# Side-chain changes in a minibinder against a 3-hydroxyacyl-CoA dehydrogenase C-terminal domain-containing protein

A site that mixes nonpolar and charged side chains poses a double problem: a binder must shield the former from water without leaving the latter buried and unpaired. The largely helical site considered here belongs to a 3-hydroxyacyl-CoA dehydrogenase C-terminal domain-containing protein from Euteleostomi.

Target sequence: MKDVDGVISVQDIDLVMSEGLGMRYAFIGPMETIHLNAPEGLEDYLSRYREGMKRVLSSFGPVPEFSGEEAKSINQEMCDLIPSDQDHLSARRQRRDHLLMGLARLKK

Starting minibinder, 83 residues: GPSLLEFILALIIVEVAFQIAINILAGISRDGERKAPELRKNPKIVIKAADELLEKVKKIKDKRTRNIARETLLFVKEHFKQQ

Modelled complex:
């Protein structure tokens, strides 16, 4: 169901983060998230999910080269959303930084 | 065996992947509605969506991709069977 064979788009993955999971990470980190994701905390999480986590991690193949046709395909999807010229990238970075500054003020 | 750092990083990687899968299955990104994730985490809805995707995963030609997808979906289902 990852972004292979057209099952899920790069944009969908980003939206899940920016509109959902990532908003939680603005307030608690990944370790606290794990601690809160089982009724009796982190140790309970490990006990409940150890075998599943091992199976998921064991299903990964060799370390990718991060190049080639897969990289080109993912890059094209991103360029369709945000062209990679200097002007477009700079505008998106400014937007990102503006929003981060607003979030930092909120958390004070 | 793995260092403490490798243990923590592996744990974080799996948890993040798991949360992404849950939110996709709950339809947050597919419905075009950007709402709090908890509204879409009904166990029966997630399990049904996972079962439907597991059938589509059988058609993935790349064996490694098929196996990763299957294991991730099974992991999600196991999580919600304990609810």
């Amino acid at each position: 169901m990852k972004d292979v064979d057209g099952v899920i788009s790069v944009q969908d993955i980003d939206l899940v983060m920016s509109e959902g999971l990532g908003m939680r990470y603005a307030f608690i980190g990944p370790m606290e998230t794990i601690h809160l994701n089982a009724p009796e905390g982190l140790e309970d999480y490990l006990s409940r999910y150890r075998e599943g986590m091992k199976r998921v991690l064991s299903s990964f193949g060799p370390v990718p080269e991060f190049s080639g046709e897969e990289a080109k395909s993912i890059n094209q999807e991103m360029c369709d959303l945000i062209p990679s010229d200097q002007d477009h990238l700079s505008a998106r970075r400014q937007r990102r930084d503006h929003l981060l500054m607003g979030l930092a003020r909120l958390k004070k | 065996g793995p260092s403490l750092l490798e243990f923590i990083l592996a744990l974080i990687i799996v948890e993040v992947a798991f949360q992404i899968a849950i939110n996709i299955l709950a339809g947050i990104s597919r419905d075009g509605e950007r709402k709090a994730p908890e509204l879409r985490k009904n166990p029966k809805i997630v399990i049904k969506a996972a079962d439907e995707l597991l059938e589509k995963v059988k058609k993935i030609k790349d064996k490694r991709t098929r196996n990763i997808a299957r294991e991730t979906l099974l992991f999600v289902k196991e999580h919600f069977k304990q609810q």

All structures and outcomes were computed by structure prediction rather than measured, and real binding may differ. Each round applied several changes to the running best, initially the starting design, and was judged against it.

Round 1. E71D with F75S was predicted to be damaging. Binder Glu71 had formed a salt bridge with target Arg55, while binder Phe75 lay against target Tyr49, Gly52, Met53 and Val56. The variant could not be placed reliably, but a shorter acid and a small polar serine plausibly weakened both interactions.

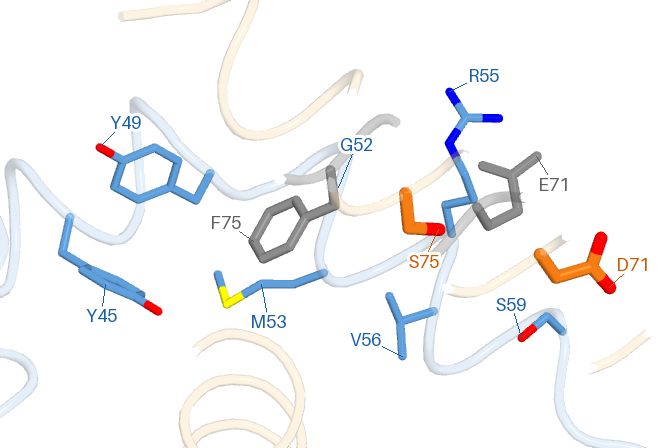
F75S and E71D near target Tyr49, Met53, Arg55 and Val56, with old side chains gray, new ones orange and target residues blue. Throughout, dashed lines are the polar contacts of just the one model drawn; only those that persist from model to model count as bonds in the text.

Round 2. Pairing L11F with F75Q was predicted to be damaging. Binder Leu11 had rested on target Ile34, Leu46 and Met53. No dependable arrangement emerged, so crowding at binder position 11 and loss of the aromatic face at 75 remained conjectures.

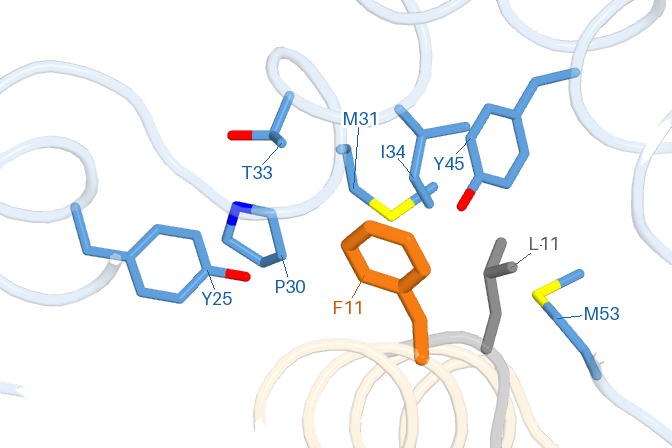
L11F beside target Pro30, Met31, Ile34 and Met53.

Round 3. A10W, I20S, L53V and T65F were together predicted to be damaging. Binder Ile20 had covered target Met17, whereas the other three residues made little or no target contact. Serine may have given up that nonpolar cover, although the variant's placement was too uncertain to tell.

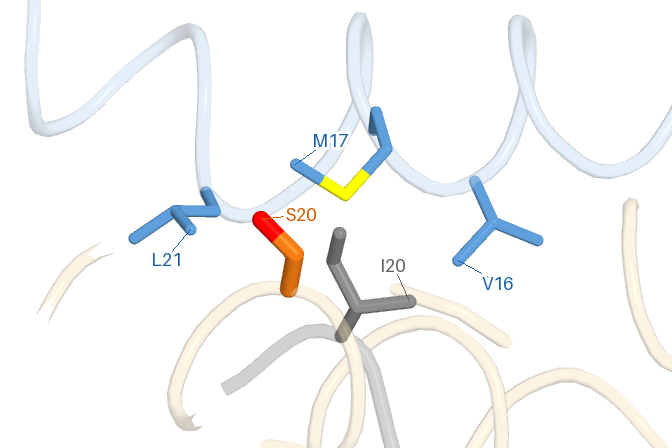
I20S with target Val16, Met17 and Leu21.

Round 4. For E15W, I20L, N67Y and F75Q, the predicted effect was damaging. Binder Glu15 had hydrogen-bonded to target Asn37 and Tyr45, a role tryptophan would be unlikely to fill, and the ring of binder Phe75 was again removed. Without a trustworthy complex, the cause stayed open.

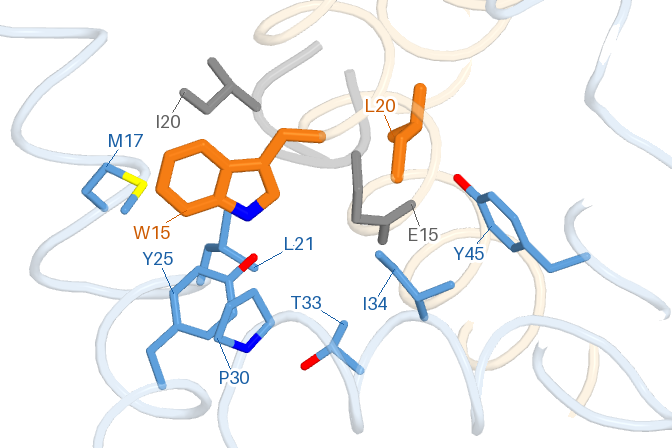
E15W and I20L, laid onto the earlier design's pose, near target Met17, Leu21, Ile34 and Tyr45.

Round 5. L11K and F75K were predicted to be damaging as a pair. Both original residues had contacted the nonpolar surface around target Met53. Burying charged amines there would probably be costly, though the model gave no reliable view of the lysines.

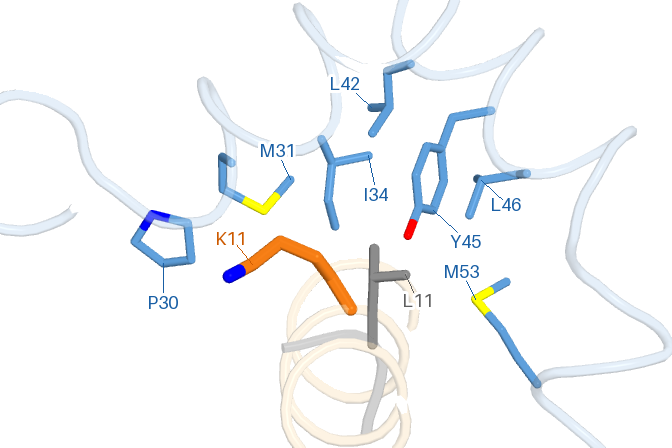
L11K among target Ile34, Leu46 and Met53.

Round 6. The combination E15D, A21K, L53A and F75L was predicted to be damaging, and its binding geometry was unresolved. Aspartate may have fallen short of target Asn37 and Tyr45, and leucine may have covered less than the phenyl ring. Binder Ala21's contact with target Met1 was also at risk.

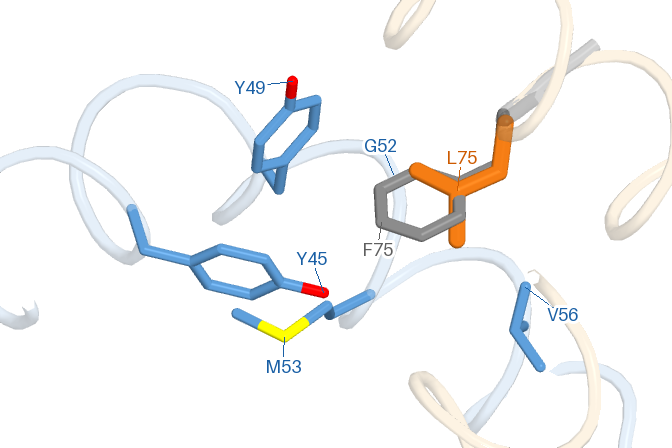
F75L beside target Tyr49, Gly52, Met53 and Val56.

Round 7. L11I with P37L was predicted to be strongly advantageous, and this variant replaced the start as the running best. Binder Ile11 kept target Leu46 and Met53 and met Met31 in place of Ile34, while binder Leu37 only grazed target Arg24. Binder Ile13 gained target Leu57, and binder Glu15 gained target Pro30 and Thr33. The first helix may have seated better, but neither change could be credited alone.

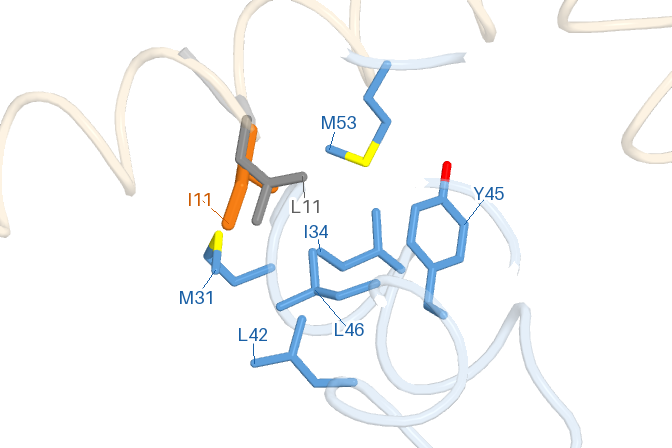
L11I among target Met31, Ile34, Leu46 and Met53.

Round 8. R64P with I68Q was predicted to be severely damaging. Binder Arg64 had lain along target Gly61 and Pro62; proline merely brushed target Ser59. Binder Gln68 still met target Ser59 and Phe60, but with a polar side chain. Proline may also have disturbed the fourth helix, and the first helix lost contacts, including that of binder Ile11 with target Met53.

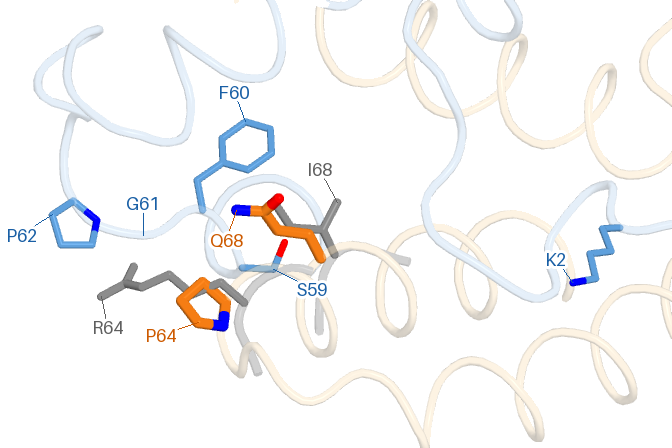
I68Q and R64P near target Ser59, Phe60, Gly61 and Pro62.

Round 9. Introducing E15D and I28E was predicted to be highly damaging. Binder residue 15 left target Pro30, Thr33 and Ile34 for Leu21 and a salt bridge with Arg24. In a binder loop, Ile28 had covered target Asp12, Leu15 and Val16, all of which glutamate abandoned, perhaps repelled by the aspartate. The new salt bridge apparently did not repay the lost packing.

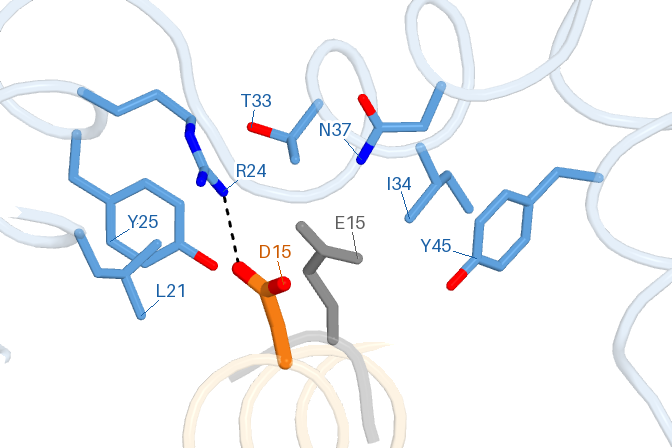
E15D with target Leu21, Arg24, Thr33 and Ile34.

Round 10. I45K and I68L were jointly predicted to be advantageous and were carried forward. Binder residue 45, in the third helix, had no stable target contact before or after, and binder Leu68 kept target Ser59 and Phe60. These contacts did not explain the gain. Elsewhere, binder Asn67 acquired a hydrogen bond to target Ser59 and binder Ile12 met target Met31, which may have helped.

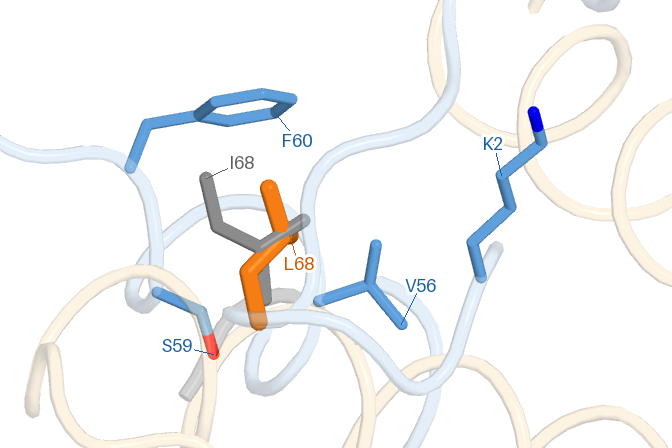
I68L beside target Val56, Ser59 and Phe60.

Round 11. For A17L, I60V, L68I and L73I, the predicted effect was advantageous, and all four entered the running best. Binder Leu17 reached target Phe60, which alanine had not, while the restored binder Ile68 touched only target Ser59. Binder Val60 eased away from target Gly6, and binder residue 73 stayed off the interface. The new leucine contact was a plausible contributor, though it was not tested alone.

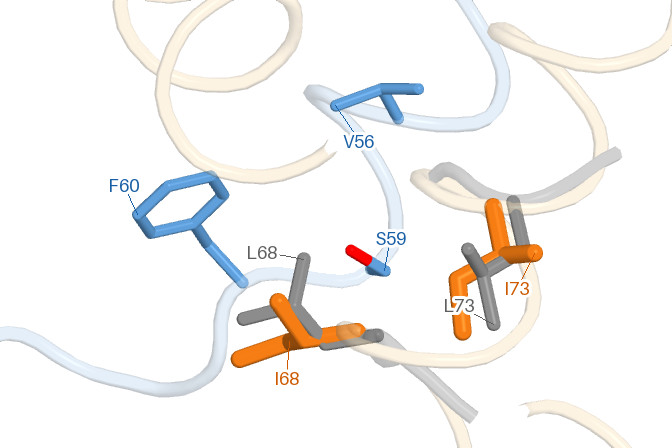
L68I and L73I, shown with target Val56, Ser59 and Phe60.

Round 12. E15Q with E78L was predicted to be damaging. Binder residue 15 exchanged its hydrogen bond to target Tyr25 for one to Tyr45 and lost target Pro30 and Thr33. Binder Leu78 stayed on target Tyr49 but could not keep glutamate's salt bridge to target Arg55. Either carboxylate may have mattered.

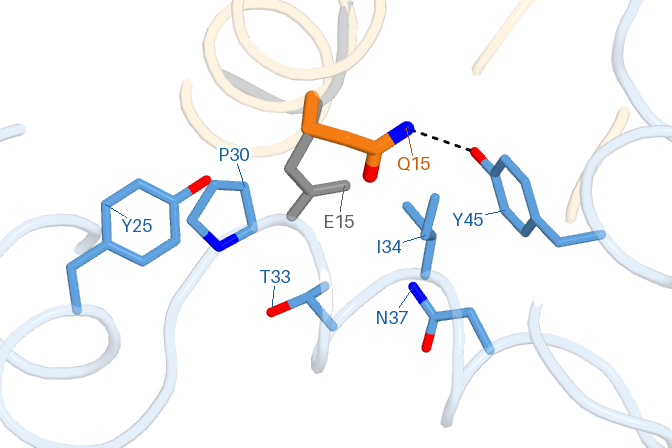
E15Q near target Tyr25, Pro30, Ile34 and Tyr45.

Round 13. I28V and H79Y were predicted to be tolerated, with essentially no difference, and the running best was retained. Valine preserved the loop's contacts with target Asp12, Leu15 and Val16. Binder Tyr79 remained against target Tyr45 and Tyr49, but hydrogen-bonded to the backbone of target Asn37 instead of to Tyr45. Gains and losses seemed to balance.

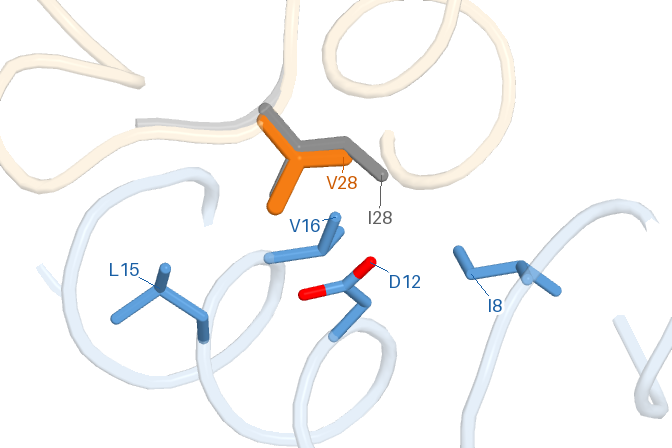
I28V beside target Asp12, Leu15 and Val16.

Round 14. Combining I20M with E33Y was predicted to be damaging. Binder Ile20 had spanned target Ile13, Val16, Met17 and Leu21; methionine held only the middle two. In the second helix, binder Tyr33 kept the backbone hydrogen bond with target Glu19, which needs no particular side chain, but lost the salt bridge to target Arg24. Both losses could have contributed.

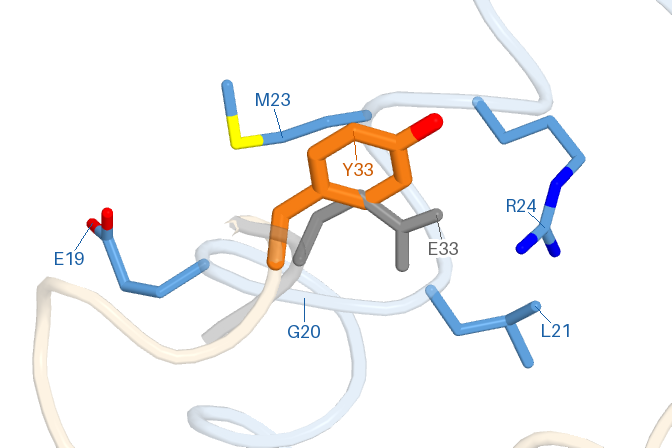
E33Y with target Glu19, Gly20, Met23 and Arg24.

Round 15. Q19E and F75M had a predicted effect that was damaging. Binder residue 19 traded packing against target Arg24 for a hydrogen bond to target Asn37. Binder Met75 retained target Tyr49, Gly52 and Met53 but missed Val56, suggesting that a flexible chain replaced the flat ring incompletely. Binder Glu33 also lost its salt bridge.

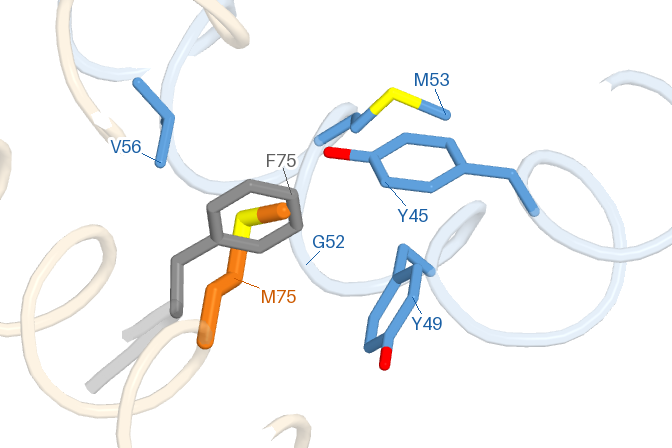
F75M near target Tyr49, Gly52, Met53 and Val56.

Round 16. I11F with R30Q was predicted to be severely damaging. Binder Phe11 kept isoleucine's partners and added target Leu42 and Tyr45, yet binder Glu15 lost its hydrogen bond to target Tyr25, possibly because the ring displaced the helix. In the loop, binder Gln30 gave up arginine's salt bridge with target Glu19. Wider contact at one position did not ensure a better design.

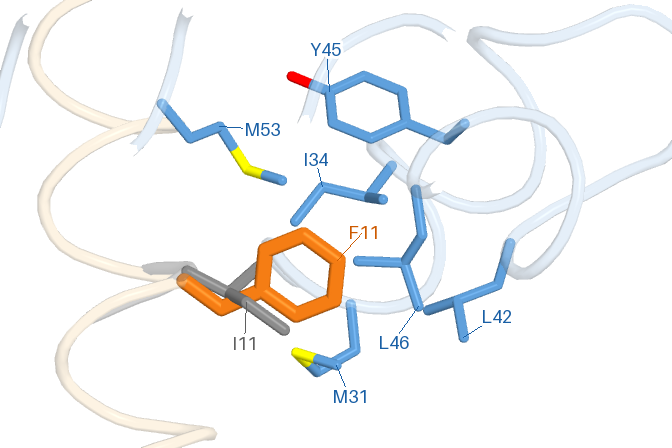
I11F among target Met31, Ile34, Leu42, Tyr45, Leu46 and Met53.

The best design overall came from round 11 and was predicted to be far better than the start. It carried L11I, A17L, P37L, I45K, I60V and L73I.

Final sequence: GPSLLEFILAIIIVEVLFQIAINILAGISRDGERKALELRKNPKKVIKAADELLEKVKKVKDKRTRNIARETILFVKEHFKQQ

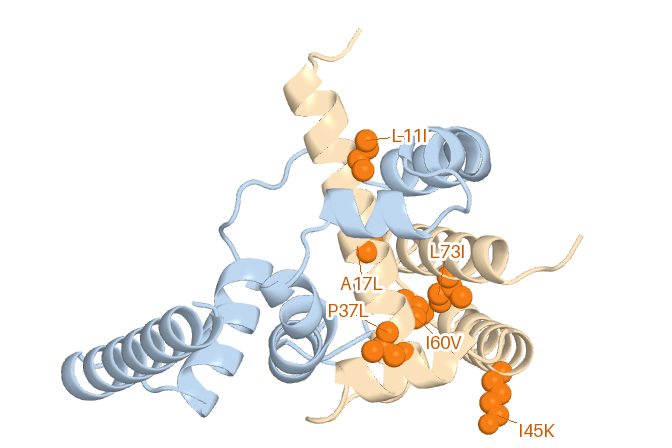
The final complex, with the target pale blue, the binder pale orange and side chains that differ from the start as orange spheres.

Against this target, the predictions favored nonpolar packing from the binder's first and fourth helices. Binder Ile11 sat among target Met31, Ile34, Leu46 and Met53, binder Leu17 reached target Phe60, and binder Ile20 covered the patch around target Met17. Binder Phe75 supplied a flat ring over target Gly52, and every variant that replaced it fared worse. Isoleucine or valine suited binder position 28, and isoleucine or leucine suited position 68.

Around this packing, the predictions favored long polar side chains with matched partners: binder Glu15 with target Tyr25, binder Arg30 with target Glu19, binder Glu33 with target Arg24, and binder Glu71 and Glu78 with target Arg55. Because changes always came in groups, these preferences remained inferences. On that evidence, the things to avoid in the binder were polar or charged residues at positions 11, 20, 28, 68 and 75, a bulky ring at 11, proline at 64, and shortening or neutralizing the paired charged side chains.